Mutating a nanobody against PilL

The target was the type IV pilus assembly protein PilL from Desulfofervidus auxilii.

Target sequence: MRKRWLCLTFIGIMLFFLTHTGFTHGHYYFNGKVNAISKGYINVSGKDFYITQDCRVAIHKKVNGAFFENPASLRDIKIGDWVTVKVIGNLVTEILIERYKR

Starting nanobody: EVQLQASGGGFVQPGGSLRLSCAASGATSNPYMMGWFRQAPGKEREFVSAIFTRFGIKHYYADSVKGRFTISRDNSKNTVYLQMNSLRAEDTATYYCAWGGNTGGGYIRLYWGQGTQVTVSS

Structure prediction before any mutation:
Amino acid sequence: MRKRWLCLTFIGIMLFFLTHTGFTHGHYYFNGKVNAISKGYINVSGKDFYITQDCRVAIHKKVNGAFFENPASLRDIKIGDWVTVKVIGNLVTEILIERYKR
Amino acid sequence: EVQLQASGGGFVQPGGSLRLSCAASGATSNPYMMGWFRQAPGKEREFVSAIFTRFGIKHYYADSVKGRFTISRDNSKNTVYLQMNSLRAEDTATYYCAWGGNTGGGYIRLYWGQGTQVTVSS
Repeated sequence: MRKRWLCLTFIGIMLFFLTHTGFTHGHYYFNGKVNAISKGYINVSGKDFYITQDCRVAIHKKVNGAFFENPASLRDIKIGDWVTVKVIGNLVTEILIERYKR
Repeated sequence: EVQLQASGGGFVQPGGSLRLSCAASGATSNPYMMGWFRQAPGKEREFVSAIFTRFGIKHYYADSVKGRFTISRDNSKNTVYLQMNSLRAEDTATYYCAWGGNTGGGYIRLYWGQGTQVTVSS
């Protein structure tokens, strides 16, 4: 999983070389562990991100073998959570809290 | 309401330099972010550089401009600058300044200025 995340993040950065294949509107996805969170700020695996006013938050859960995405808020994010963030220029427009067992 | 006036674009040969300026007026609070994005014809808007100020002052650059572009600001004038050196053809784009305002909840609301055209051509 982390290698795939590095590939996606790396492809995101590297596709900014060349990006014109993988990122709509210049966004990329970054997956990692929440080290810190406060209003307007989140640190994911050591990278600083700044949260926009309309940032969508959701929880990914697995129930009886099926995955569900439920609406959530920033208050549902806890230090140590595994998240996927949708990013442009260190701004975050979407946070998916990964609350499922693999 | 925040109004943003970007200037400093123009035509320049490869290897040349330009300095962009963006002046903000009508802001009621200090910004959390001041920065630059760009959009070339037929391409999506992309990040260039920004200053974030809420949790200490941090400067960020897209990889494609690191070492060539420098972002700076003058707080007394509410102005952000982009010094662009060693310009290349791929830097040709409309450059938009962005202002990240505080919406009262600690989140960033983006305001966009009019673009200024940068053309790098032989």

All structures and outcomes here were predicted by a structural model, and none was verified by experiment.

The first candidate was M33F+G105D, numbering each chain sequentially. The binder's M33, in CDR1, grazed target L91, and its G105, in CDR3, grazed target K39. With both mutations in place, the binder was predicted to fall far behind the starting design. No reliable binding arrangement emerged. Either the added bulk or the loss of a flexible glycine may have been responsible.

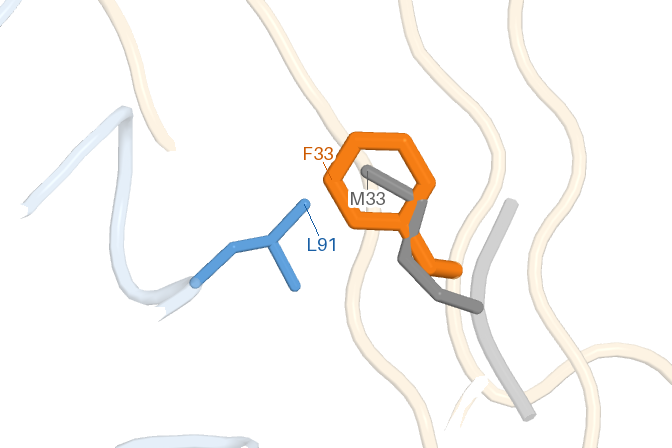
M33F beside target L91, with the old side chain gray, the new one orange and target residues blue. Throughout, dashed lines are the polar contacts of just the one model drawn; the description keeps to bonds found in a majority of the models.

Y107T changed a CDR3 tyrosine that lay against target G40, I51, Q53 and L74. Modelled engagement of the target waned sharply. The binder could not be placed with confidence, suggesting that this particular sequence relied on the ring's broad contact.

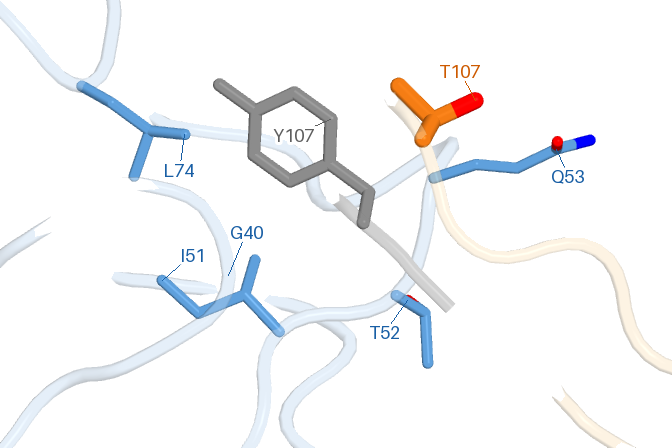
Y107T laid onto the earlier pose, with target G40, I51, T52, Q53 and L74.

R109K replaced a CDR3 arginine that rested against target Q53 and hydrogen-bonded to it. In silico, affinity was on par with the starting design, which remained the current lead. Lysine kept the contact without the hydrogen bond, so that bond probably contributed little.

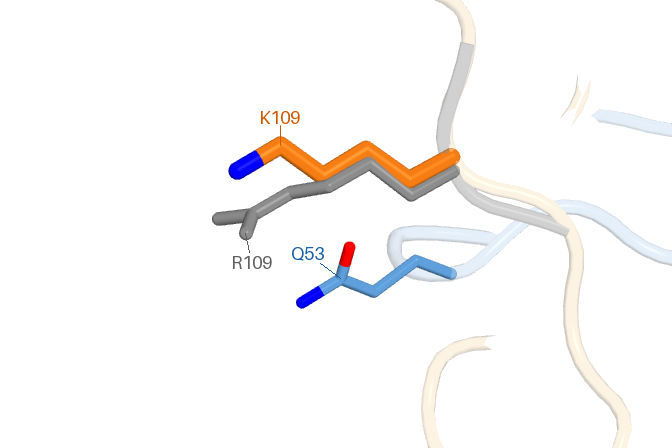
R109K beside target Q53.

R54H+Y107K altered the binder's R54, a CDR2 residue hydrogen-bonded to the backbone of target K39, along with the tyrosine next to target I51 and L74. This candidate was predicted to underperform the current lead badly. It had no dependable pose. Lysine's charge may have suited those nonpolar neighbors poorly, though histidine could share the blame.

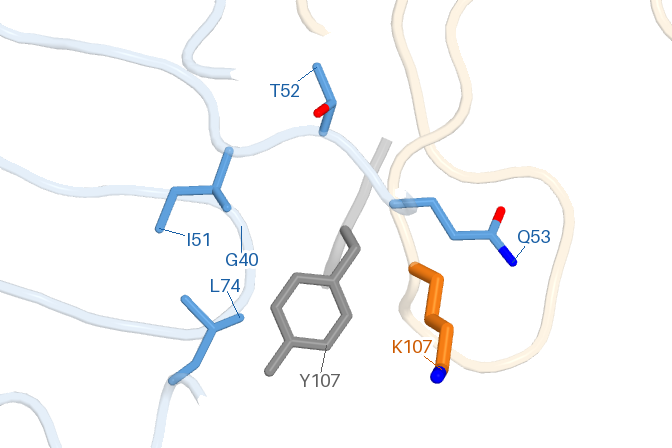
Y107K among target G40, I51, T52, Q53 and L74.

G106S added a small side chain where CDR3 brushed target K39 and G40. Predicted engagement fell steeply, and no convincing complex formed. Glycine fits tight spaces and permits unusual backbone angles, and the loop may have needed either property.

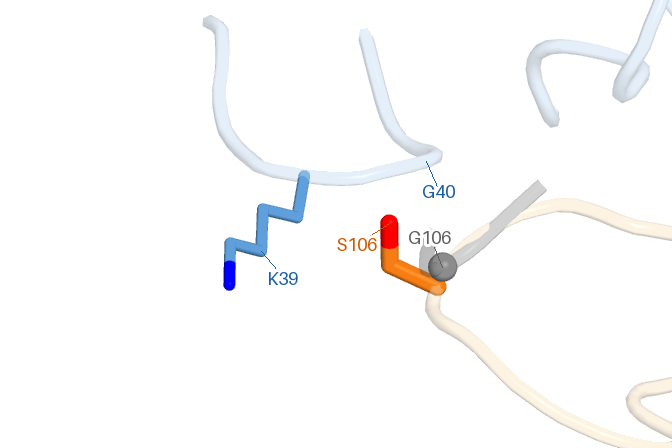
G106S near target K39 and G40.

T103S removed a methyl group from a CDR3 residue touching target Q53. Computed affinity improved, making this the current lead. Serine still met Q53, while the binder's F55 gained contact with target Y50. The smaller residue may have let the loops settle differently.

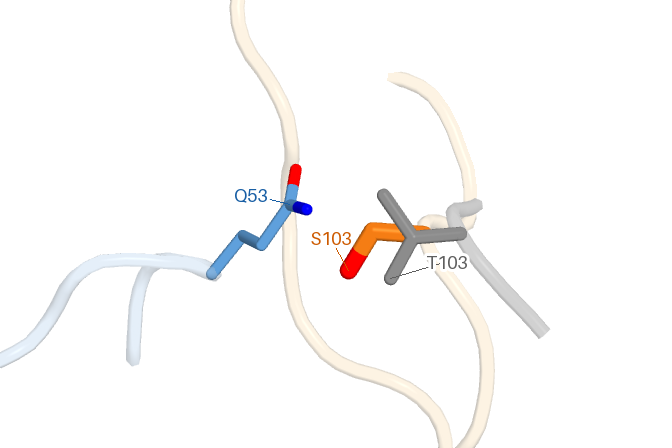
T103S beside target Q53, with the old binder laid onto the new pose.

F55Q+Y107T exchanged two aromatics for polar residues. In the current lead, F55 touched target Y41 and Y50, and Y107 touched target K39, G40, I51 and L74. With this pair in place, the binder was predicted to outbind the current lead, and both mutations were kept. Q55 retained target Y41, and T107 sat against target I51 and T52. Binder R54 also picked up target Y50, while binder I108 lost target L91. Since Y107T alone had done badly, its effect probably depended on S103, Q55 or both, in a way the contacts did not explain.

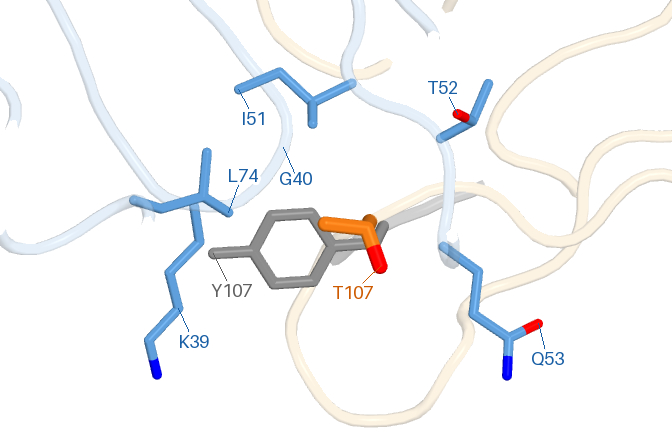
Y107T with target K39, G40, I51, T52, Q53 and L74.

G106A+T107L enlarged both the glycine skimming target K39 and G40 and the threonine against target I51 and T52. Modelled engagement dropped heavily, leaving no trustworthy pose. The result echoed G106S and pointed toward the lost glycine, although leucine's effect could not be separated.

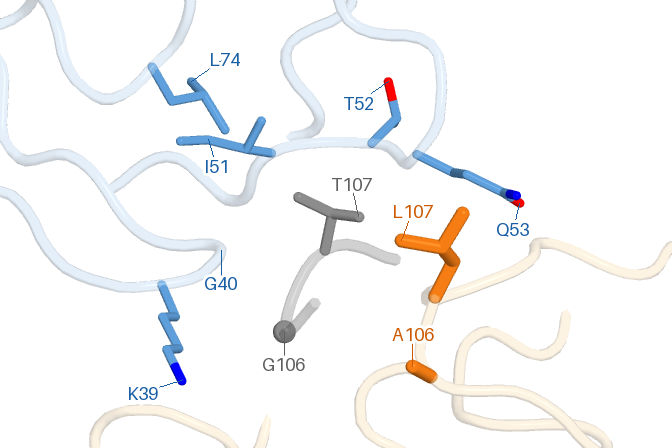
G106A+T107L laid onto the earlier pose, near target K39, G40, I51 and T52.

R109K came up again, with the arginine now touching target Q53 without a hydrogen bond. In silico, affinity matched the current lead, and the mutation was not kept. Lysine made the same contact, suggesting that either long, positive side chain would serve.

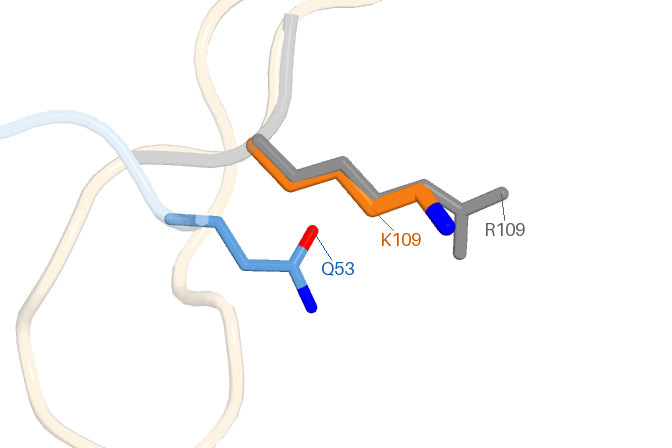
R109K next to target Q53.

F52L+S103N changed a CDR2 phenylalanine nestled against target Y50, N90 and L91, plus the serine beside target Q53. The resulting binder was predicted to trail the current lead by a wide margin. Its placement was uncertain. Leucine may have failed to span the patch covered by the flat ring, or asparagine may have crowded CDR3.

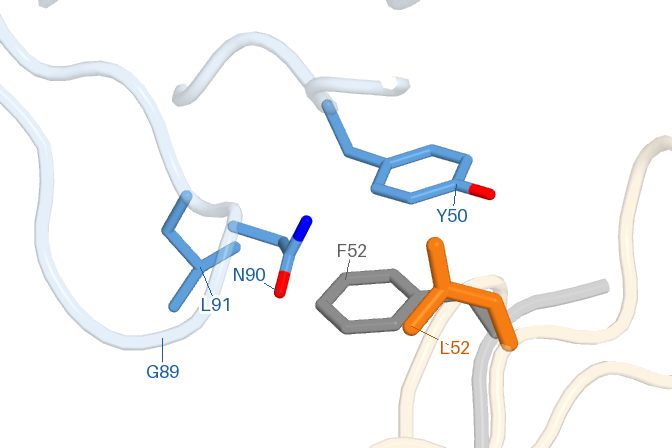
F52L laid onto the earlier pose, with target Y50, G89, N90 and L91.

R54M replaced the arginine that hydrogen-bonded to target K39's backbone and leaned on target Y50. Predicted engagement intensified, and this candidate became the current lead. Methionine gave up the hydrogen bond and lay against target G40 and Y50. A flexible, nonpolar chain plausibly suited that surface, while also removing a positive charge near the target's lysine.

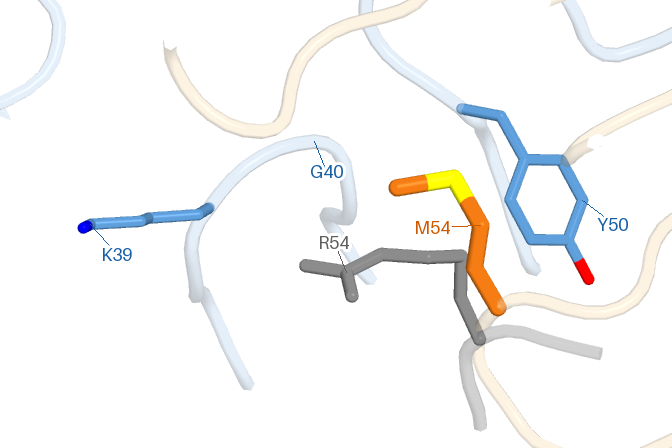
R54M with target K39, G40 and Y50.

Q55L+K58T altered the CDR2 glutamine touching target Y41 and the lysine forming a salt bridge with target D48. Computed affinity declined severely, with no credible binding geometry. Neutral threonine cannot form that bridge, which offered a likely explanation, but neither mutation was tested alone.

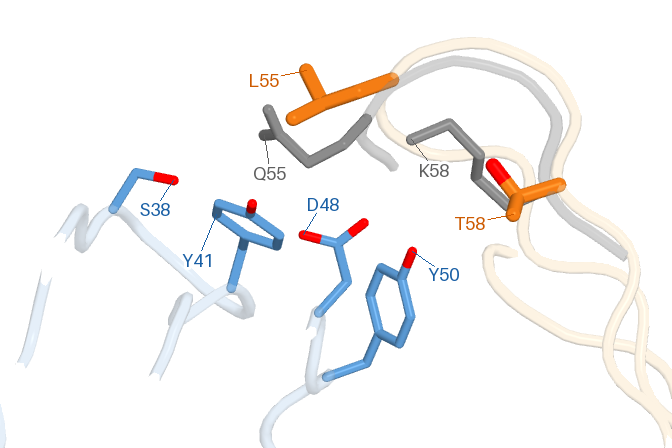
Q55L+K58T laid onto the earlier pose, with target S38, Y41, D48 and Y50.

L110F replaced a CDR3 leucine in contact with target L91. With phenylalanine there, the binder was expected to bind far more weakly than the current lead. No clear pose was found. Both residues are hydrophobic, so the ring's size or shape was probably the difficulty.

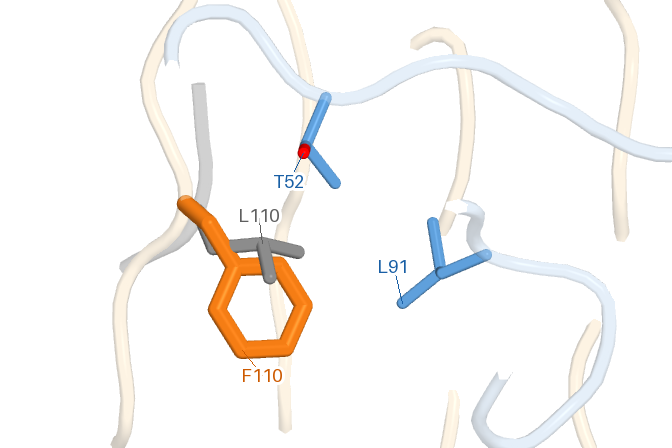
L110F laid onto the earlier pose, beside target T52 and L91.

G106L put a large side chain on the glycine lightly touching target K39 and G40. Modelled engagement waned greatly. Leucine contacted K39 and made a backbone hydrogen bond with G40, but the binder's framework residue R45 lost its backbone bond to target T24 and its contact with target H25. Accommodating a side chain here may have compromised the fit elsewhere.

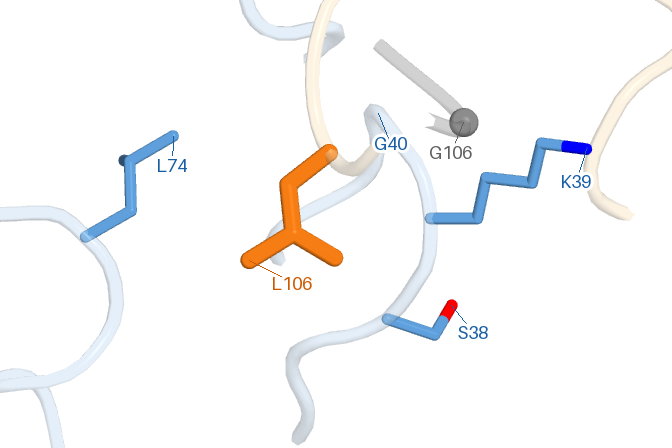
G106L with target S38, K39, G40 and L74, the old binder laid onto the new pose.

I108G stripped the side chain from a CDR3 residue whose backbone hydrogen-bonded to the backbones of target I51 and Q53. In silico, affinity sank far below the current lead's. Glycine only grazed target Y50 and Q53, and the binder shifted, bringing its Y32 and M33 onto target Y50 and breaking its R45 contacts with target T24, H25 and G26. Isoleucine favors an extended backbone, so it probably held this segment in shape for pairing.

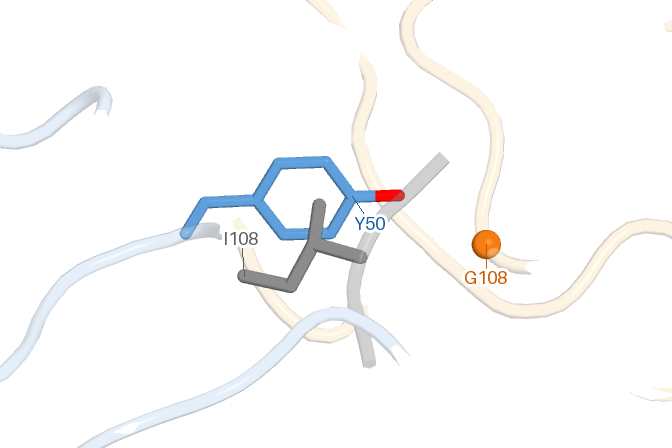
I108G near target Y50, with the old binder laid onto the new pose.

I108S+L110E changed that same backbone-paired isoleucine and the leucine against target L91. With these mutations, the binder was predicted to underperform the current lead. S108 hydrogen-bonded to target G40's backbone, while E110 bonded to target Q53's backbone and touched target Y50 and T52. The pose shifted again, and binder R45 lost the same contacts. The new polar bonds apparently could not replace the original pairing and hydrophobic contact.

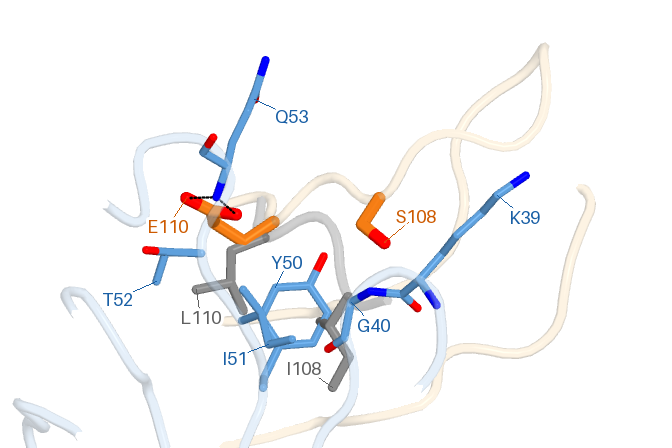
I108S+L110E with target G40, Y50, T52 and Q53, the old binder laid onto the new pose.

G101F+R109K changed a CDR3 glycine with no persistent target contact and the arginine beside target Q53. Predicted engagement strengthened, and both mutations were kept. K109 still touched Q53, and F101 made no lasting contact with the target. Binder Q55 gained target Y50, while binder E44 lost target G26 and binder R45 lost target T24 and H25. Because R109K had been neutral in earlier backgrounds, F101 may have helped by shaping the loop, but it was never tested alone and the contacts left the gain unexplained.

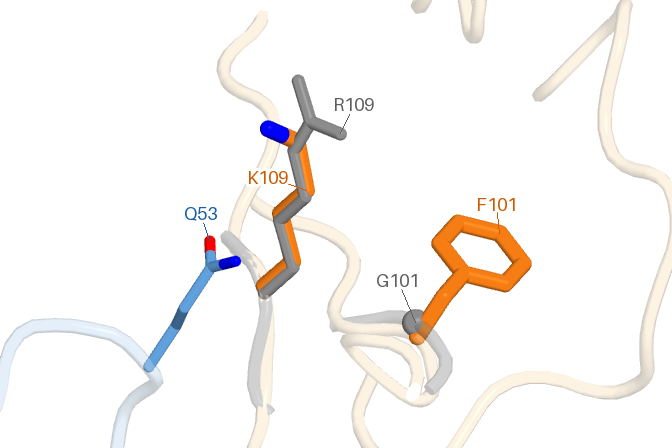
G101F+R109K with target Q53, the old binder laid onto the new pose.

That candidate was the best overall. It carried R54M+F55Q+G101F+T103S+Y107T+R109K, had a confidently modelled interface, and was predicted to bind far better than the starting design.

Final nanobody: EVQLQASGGGFVQPGGSLRLSCAASGATSNPYMMGWFRQAPGKEREFVSAIFTMQGIKHYYADSVKGRFTISRDNSKNTVYLQMNSLRAEDTATYYCAWGFNSGGGTIKLYWGQGTQVTVSS

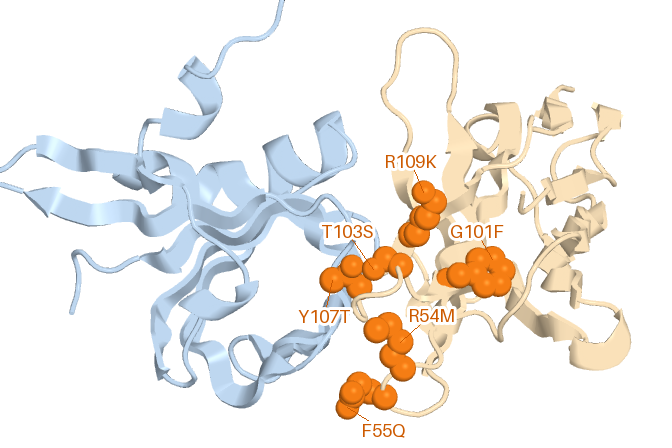
The final complex, with the target pale blue, the binder pale orange and side chains that differ from the start as orange spheres.

For this target, the predictions favored a CDR3 that bonded backbone to backbone: isoleucine at binder position 108 paired with target I51 and Q53, and glycine at 106 with target G40. Around these, they favored a small serine at 103 and either lysine or arginine at 109, both beside target Q53, and leucine at 110 against target L91. Threonine at 107 was favored only alongside S103 and Q55, and phenylalanine at 101 was seen only with K109.

In CDR2, the predictions favored nonpolar methionine at 54 and, in combination, glutamine at 55. These gathered around target Y50 with the binder's aromatic F52 and framework Y60, while binder K58 supplied a positive charge for target D48. Framework F37, E44 and F47 touched target I88, H25 and G89 respectively, though no framework position was varied.

The predictions argued against adding a side chain at binder position 106, removing the one at 108, or putting phenylalanine at 110. Paired mutations also cautioned, less directly, against making 108 and 110 polar, placing lysine at 107, or giving up the F52 ring or the K58 salt bridge.